Student: The target is a three-helix bundle dimerization domain-containing protein from Nakamurella sp.

Target sequence: MQNVDATAHEAREIDEVMARLRERFPTVGAERIRGVVEEEHRAFDGRPIRDFVPVFVERAAIERLRRPAA

Starting antibody Fv, numbered sequentially along each chain: VH: EVQLVESGGDLVKPGGSLKLSCAASGFTFSNYYMSWVRQTPDKRLEWVATISRSGSLIYYPDTVKGRFTISRDNAKNTLYLQMSSLKSEDTAMYYCTRLDYGSDDSGSWELYWGQGTSVTVSS VL: NIMMTQSPSSLAVSAGEKVTMNCKSSQSLLDSTYNINFLAWYQQKPGQSPKLLIYWASNRDSGVPDRFTGSGSGTDFTLTISSVQTEDLAVYYCHQGLELSPLTFGGGTKLEIK

In silico complex, binder last:
């Protein structure tokens, strides 16, 4: 039960990341933002310490989204 | 133990080419963004290239764009830098770096630095 | 691009003295969502590669002695060594962790022991 609660909290934080990125990158489609965020988030699968996962996911996504496709 | 070991640095003439390698161990290489950062003789640090986890995204500063190619082989845990049209200002110690949050405890976006490999471009 | 400026470029002190060095960024490194300053300090001893010293402006990396203190916020940051030891001879670099391309660094502060 507590592992489920921690997982639900992290999922909510990731949803908030997506919402902030939609505001920050209004010309980027929501599906592009979701795809980038989900990809960066999966890179942390299996990490034992997760408190800062949303911080890293958001920073990585911002970097990818602020650069247009070459 | 995390290790990054660069190789391939050499003395080359202007206009020449060189390929650097960085062997990674002690971590899941494919989970990390990787970069090359060089240290010039005056001890300044300059970013050279960044590559995403899968290699699908690559970034260069204008100073090397078109002359340098970063690549990775995730099956071999190896990062590469192909350098061409070398100039005297490319003379530096080249560091392979892992871009991540440092230790698991820190959670910061930090650089883990390799040993470095020396490149000298001189006539 | 976020430009990083360090001062002084070099200084020399006697062992046991207090040292302060400064780093300024051209843009704020404070993320208001997480209240984190994405500023790191690296120590490079002679003949070695840089090693992480301080992350998020004020957090010591594992194994870093208590005499090293990072402080500051926004665009202005300070590294203080409260009682310099001979093994602290190094160049100290600040680095912004907000953008990963470009990675940008201060020009370094060389610390010498008299």
């Amino acid at each position: 039960m507590q592992n489920v609660d921690a997982t639900a909290h992290e999922a909510r934080e990731i949803d908030e990341v997506m919402a902030r990125l939609r505001e920050r990158f209004p010309t980027v489609g929501a599906e592009r933002i979701r795809g980038v965020v989900e990809e960066e988030h999966r890179a942390f699968d299996g990490r034992p310490i997760r408190d800062f996962v949303p911080v890293f996911v958001e920073r990585a996504a911002i970097e990818r989204l602020r650069r247009p496709a070459a | 133990e995390v290790q990054l070991v660069e190789s391939g640095g050499d003395l080359v003439k202007p206009g020449g080419s060189l390929k650097l390698s960085c062997a990674a161990s002690g971590f899941t290489f494919s989970n990390y963004y990787m970069s090359w950062v060089r240290q010039t003789p005056d001890k300044r640090l300059e970013w050279v290239a960044t590559i995403s986890r899968s290699g699908s995204l690559i970034y260069y500063p204008d100073t090397v764009k078109g002359r340098f190619t970063i690549s990775r082989d995730n099956a071999k845990n190896t990062l590469y830098l192909q350098m061409s049209s070398l100039k005297s200002e490319d003379t530096a110690m080249y560091y392979c770096t892992r871009l991540d949050y440092g230790s698991d405890d820190s959670g910061s976006w930090e650089l883990y630095w390799g040993q470095g490999t020396s490149v000298t471009v001189s006539s | 691009n976020i430009m990083m400026t360090q001062s002084p470029s070099s200084l020399a002190v006697s062992a046991g003295e207090k040292v302060t060095m400064n780093c300024k960024s051209s843009q704020s490194l404070l993320d208001s969502t997480y209240n984190i300053n994405f500023l790191a300090w690296y120590q490079q001893k002679p003949g070695q590669s840089p090693k992480l010293l301080i992350y998020w402006a004020s957090n010591r990396d594992s194994g870093v002695p208590d005499r090293f203190t990072g402080s500051g916020s926004g665009t202005d940051f300070t590294l203080t060594i409260s009682s310099v030891q001979t093994e602290d001879l190094a160049v100290y670099y600040c680095h912004q962790g907000l953008e990963l391309s470009p990675l940008t660094f201060g020009g370094g502060t060389k610390l010498e022991i008299k």

Tutor: Every structure here is modeled, so each effect on binding is a prediction rather than a measurement.

Student: What do heavy G107V and light F38Y do?

Tutor: The pair is predicted to be neutral. Heavy Val107 packs on target Phe52, which glycine only grazes, and light Tyr38 meets target Val55 and Arg59 just as phenylalanine does. The starting design remains the incumbent.

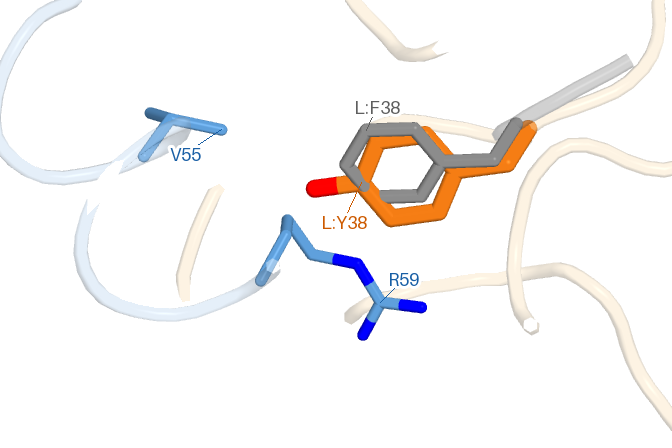
Light F38Y beside target Val55 and Arg59, with the old side chain gray, the new one orange and target residues blue. In every panel, a dashed line is a polar contact in that particular model; the text goes by what most predictions agree on, which may be fewer bonds.

Student: And light Y34F with light L100Q?

Tutor: They are expected to hurt. In the incumbent, light Tyr34 hydrogen-bonds to target Arg20 and Glu58, and light Leu100 contacts target Glu63. The candidate has no reliable pose, so blaming the missing hydroxyl is only an inference.

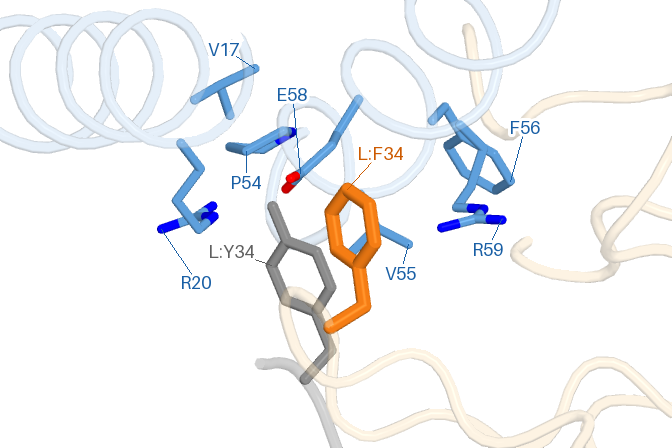
Light Y34F, overlaid on the incumbent's pose, near target Arg20, Val55 and Glu58.

Student: How about heavy D104Y and light D31N?

Tutor: The calculation disfavors them, and the pose is uncertain. Heavy Asp104 hardly reaches the target, but light Asp31 forms a salt bridge with target Arg59 that uncharged asparagine cannot make.

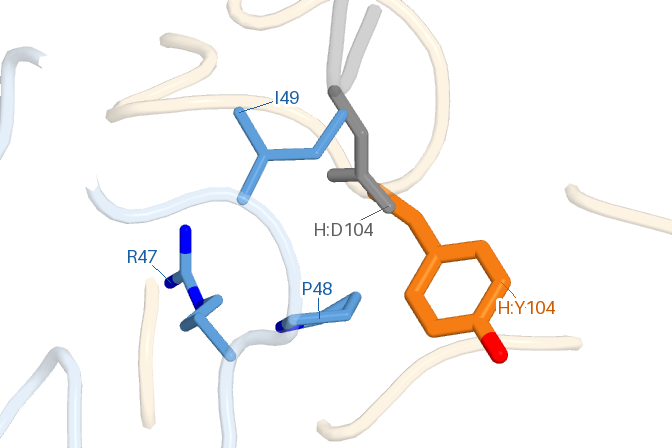
Heavy D104Y near target Arg47, Pro48 and Ile49.

Student: What about light D31E with light S101N?

Tutor: This is predicted to weaken binding. Glutamate keeps the charge facing target Arg59 but reaches farther, while light Ser101 has backbone hydrogen bonds with target Glu63, Arg66 and Arg67. Without a trustworthy pose, the cause stays open.

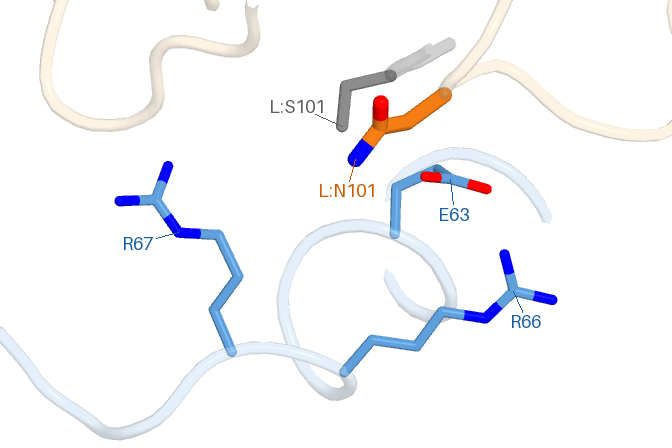
Light S101N near target Glu63, Arg66 and Arg67.

Student: And light S101Y with light P102I?

Tutor: No real change is expected, so the incumbent stays. Light Tyr101 replaces serine's bonds with one to the backbone of target Ala60 and packs on Glu63; light Ile102, like proline, remains peripheral. Light Glu99 loses its salt bridge to target Arg66, perhaps offset by new packing nearby.

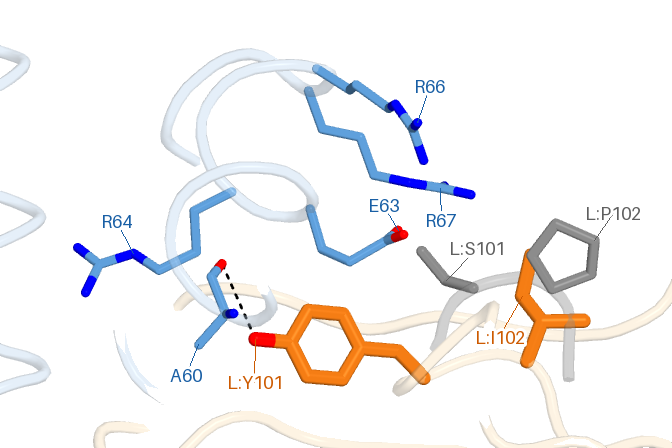
Light S101Y and P102I near target Ala60, Glu63, Arg66 and Arg67.

Student: Suppose light E99V comes with light S101R?

Tutor: That is predicted to be deleterious, with no dependable pose. Valine cannot form light Glu99's salt bridge, and light Arg101 would add positive charge beside target Arg66 and Arg67. Either could matter.

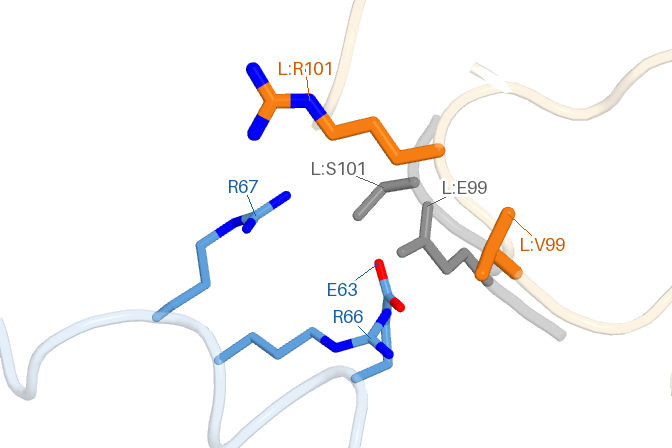
Light S101R and E99V near target Glu63, Arg66 and Arg67.

Student: What of heavy R53F and light S101Q?

Tutor: They come out neutral in the calculation and are not kept. Heavy Phe53 retains arginine's packing on target Ala43 but loses the salt bridge to Glu40. Light Gln101 still bonds to all three of serine's partners and packs on target Arg67, possibly compensating.

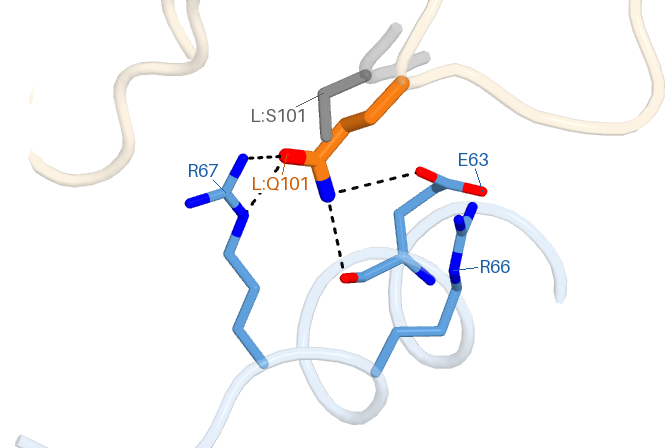
Light S101Q near target Glu63, Arg66 and Arg67.

Student: And heavy Y33K with light L100N?

Tutor: Weaker binding is predicted, and the candidate cannot be placed confidently. Heavy Tyr33 both hydrogen-bonds to and packs on target Glu40. Lysine complements that charge but lacks the ring, and asparagine offers target Glu63 less nonpolar surface than light Leu100.

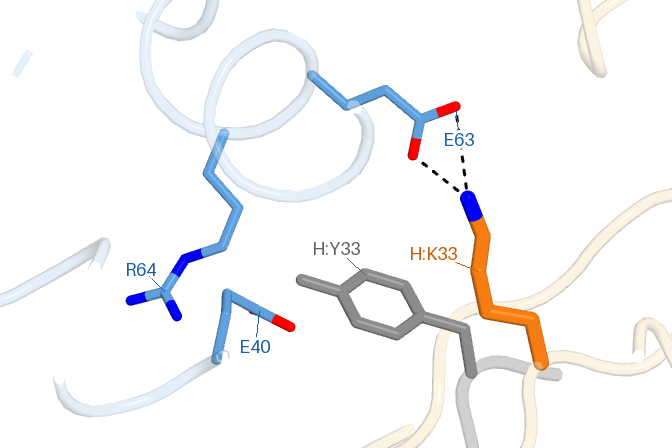
Heavy Y33K near target Glu40, Glu63 and Arg64.

Student: How do heavy D104E and heavy W109P fare?

Tutor: They are predicted to be beneficial, making this the new incumbent. The longer heavy Glu104 packs on target Arg47, whose charge it complements. Heavy Pro109 keeps tryptophan's contact with target Phe56 but gives up Arg59 and Ala60, and heavy Tyr101 picks up Ala60. Proline may stiffen the loop, though neither mutation is isolated.

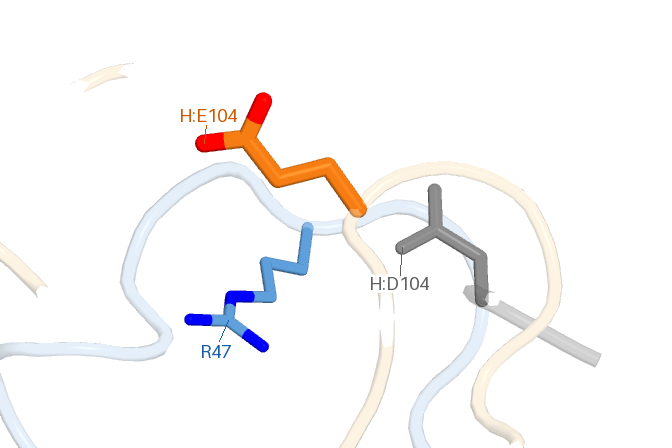
Heavy D104E beside target Arg47, with the old binder overlaid on the new pose.

Student: What about heavy Y32P with light F38Y?

Tutor: The pair is expected to hurt, and its pose is unresolved. Proline cannot supply heavy Tyr32's hydrogen bond to target Arg47. Light F38Y, at target Val55 and Arg59, appeared in a neutral candidate, so proline is the likelier cause, although the background differs.

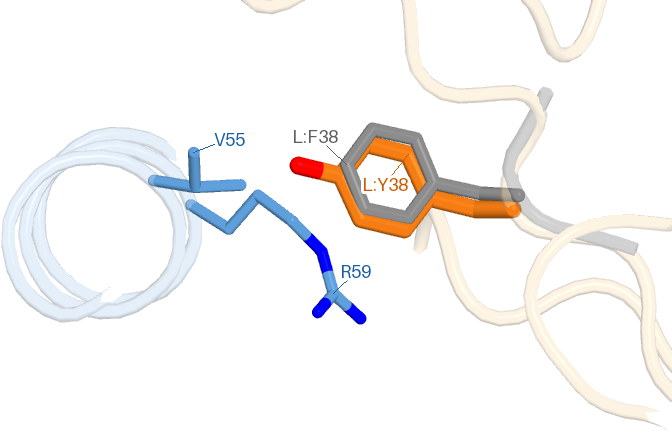
Light F38Y, overlaid on the incumbent's pose, near target Val55 and Arg59.

Student: And heavy Y33F with light E99D?

Tutor: These are disfavored by the calculation. Heavy Phe33 packs on target Ala60 but loses tyrosine's hydrogen bond and packing with Glu40, a plausible cost. Light Asp99 preserves the salt bridge to target Arg66, while light Ser101 loses its backbone bond to Arg67.

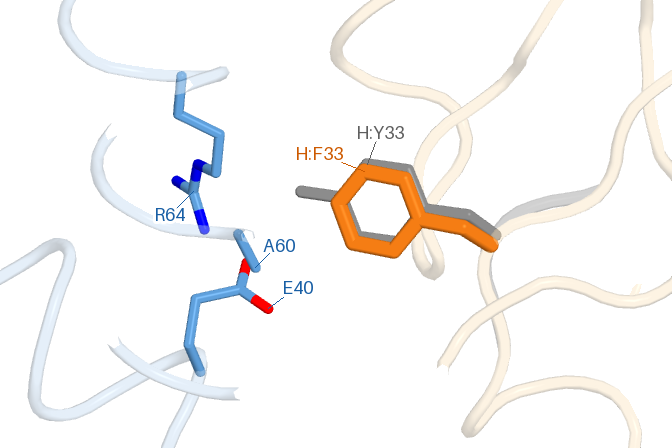
Heavy Y33F near target Glu40, Ala60 and Arg64.

Student: What happens with heavy R53H and light F38W?

Tutor: They are predicted to strengthen binding, and both are kept. Heavy Arg53 forms a salt bridge with target Glu40 but sits close to the like-charged Arg47. Histidine hydrogen-bonds to Glu40 and packs on Glu39, probably easing that repulsion. The larger light Trp38 adds target Phe56 to its Val55 and Arg59 contacts.

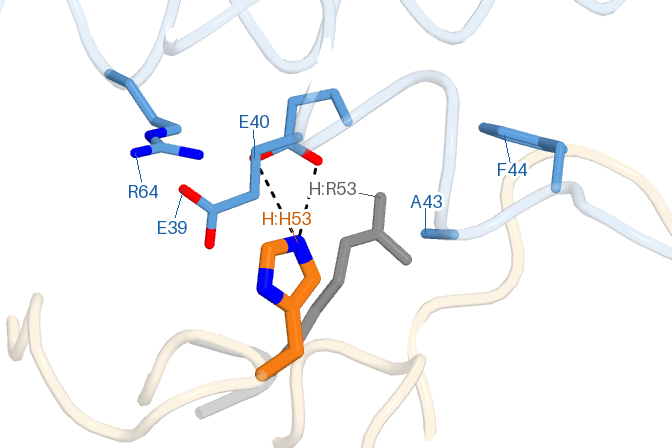
Heavy R53H near target Glu39, Glu40 and Ala43.

Student: And heavy S54N with light Y34M?

Tutor: They are predicted to be strongly deleterious, leaving no credible pose. Heavy Ser54 only brushes target Glu39, whereas methionine cannot reproduce light Tyr34's hydrogen bonds to target Arg20 and Glu58. That fits the Y34F candidate, though both carry a second mutation.

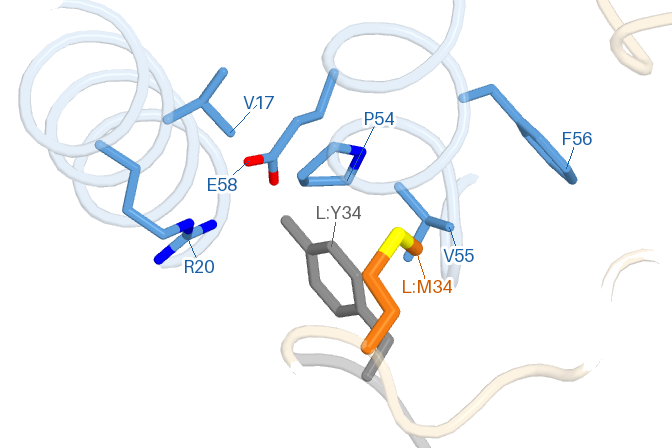
Light Y34M, overlaid on the incumbent's pose, near target Arg20, Val55 and Glu58.

Student: How about heavy E104M and light E99Q?

Tutor: Expect them to hurt considerably. Heavy Met104 packs on target Arg47, which glutamate only skims in this incumbent, but heavy Asp100 loses a salt bridge to that arginine. Light Gln99 still touches target Arg66, without its salt bridge. Removing two negative charges near arginines may explain the predicted drop.

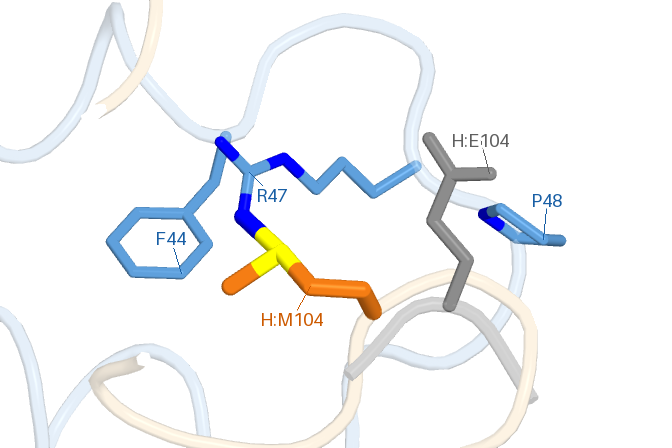
Heavy E104M near target Phe44, Arg47 and Pro48.

Student: What do heavy Y33W and heavy Y101F do?

Tutor: The calculation favors them, and they join the incumbent. Heavy Trp33 keeps the hydrogen bond to target Glu40, and its broader ring also packs on Glu63 and Arg64. Heavy Phe101 holds target Phe56 and Ala60 and trades Arg59 for Phe44, a nonpolar setting that should suit it.

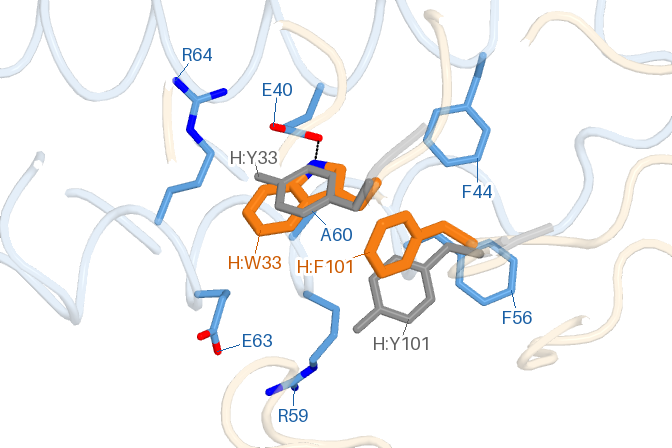
Heavy Y101F and Y33W near target Glu40, Phe44, Phe56, Glu63 and Arg64.

Student: And heavy Y59V with light W38F?

Tutor: They are expected to help, so both carry forward. Heavy Val59 packs on target Arg67 as tyrosine does, and the restored light Phe38 keeps target Val55 and Arg59 but releases Phe56. Heavy Ser56 gains a backbone bond with target Ala70, and heavy Trp33 reaches Ala60. Other contacts disappear, so the gain has no clear explanation.

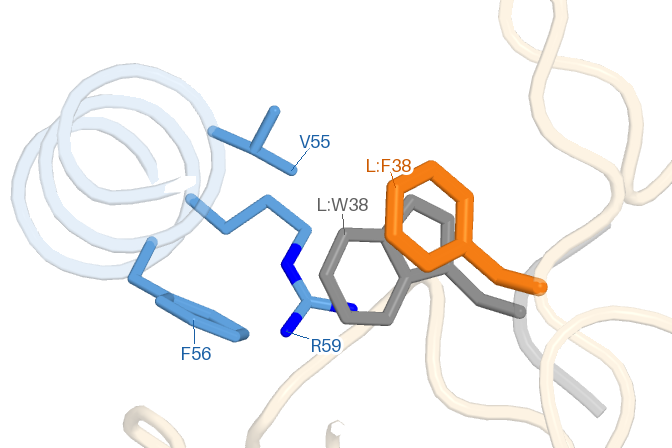
Light W38F near target Val55, Phe56 and Arg59.

Student: What about heavy W33N and heavy L57S?

Tutor: These are predicted to weaken binding sharply. Heavy Trp33 spans target Glu40, Ala60, Glu63 and Arg64, and heavy Leu57 rests on Glu63, Arg64 and Arg67. Neither replacement holds a stable contact, presumably because both are too small.

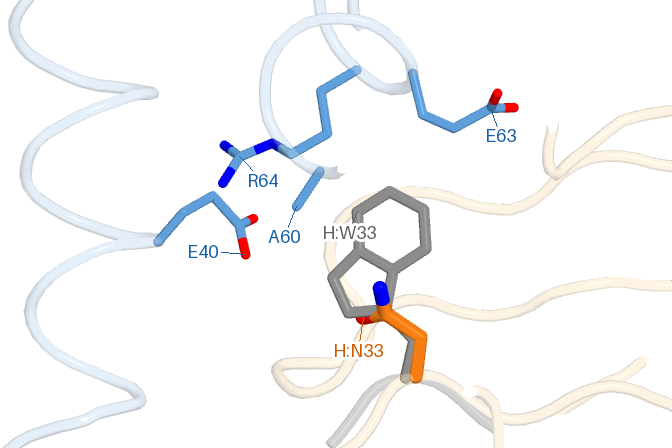
Heavy W33N near target Glu40, Ala60, Glu63 and Arg64.

Student: Which design is best overall?

Tutor: The incumbent with heavy Y33W, R53H, Y59V, Y101F, D104E and W109P, its light chain back to the original. It is predicted to bind far better than the start, with a confidently modeled interface.

Final sequences: VH: EVQLVESGGDLVKPGGSLKLSCAASGFTFSNYWMSWVRQTPDKRLEWVATISHSGSLIVYPDTVKGRFTISRDNAKNTLYLQMSSLKSEDTAMYYCTRLDFGSEDSGSPELYWGQGTSVTVSS VL: NIMMTQSPSSLAVSAGEKVTMNCKSSQSLLDSTYNINFLAWYQQKPGQSPKLLIYWASNRDSGVPDRFTGSGSGTDFTLTISSVQTEDLAVYYCHQGLELSPLTFGGGTKLEIK

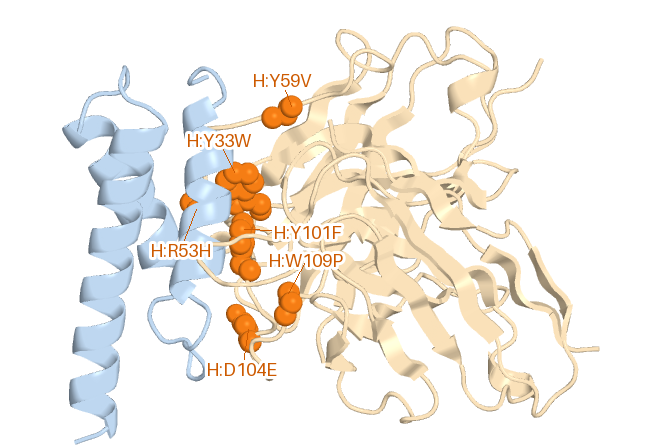
The final complex, with the target pale blue, the binder pale orange and side chains that differ from the start as orange spheres.

Student: So what does this target want?

Tutor: The predictions favor a large aromatic hydrogen-bond donor at heavy 33 and histidine at heavy 53, both facing target Glu40. They favor nonpolar packing from heavy Leu57 and Val59 on target Arg67, heavy Phe101 on Phe44 and Ala60, heavy Pro109 on Phe56, and light Phe38 on Val55 and Arg59.

The favored polar partners are tyrosines at heavy 32 for target Arg47 and light 34 for Arg20 and Glu58, plus glutamates at heavy 104 near Arg47 and light 99 for Arg66. Light 101 tolerates some variety.

Since the mutations come in pairs, individual preferences are inferred. Still, the predictions argue against shrinking heavy 33 and 57, stripping those tyrosines of their hydrogen bonds, or removing negative charge and adding positive charge beside the target's arginines.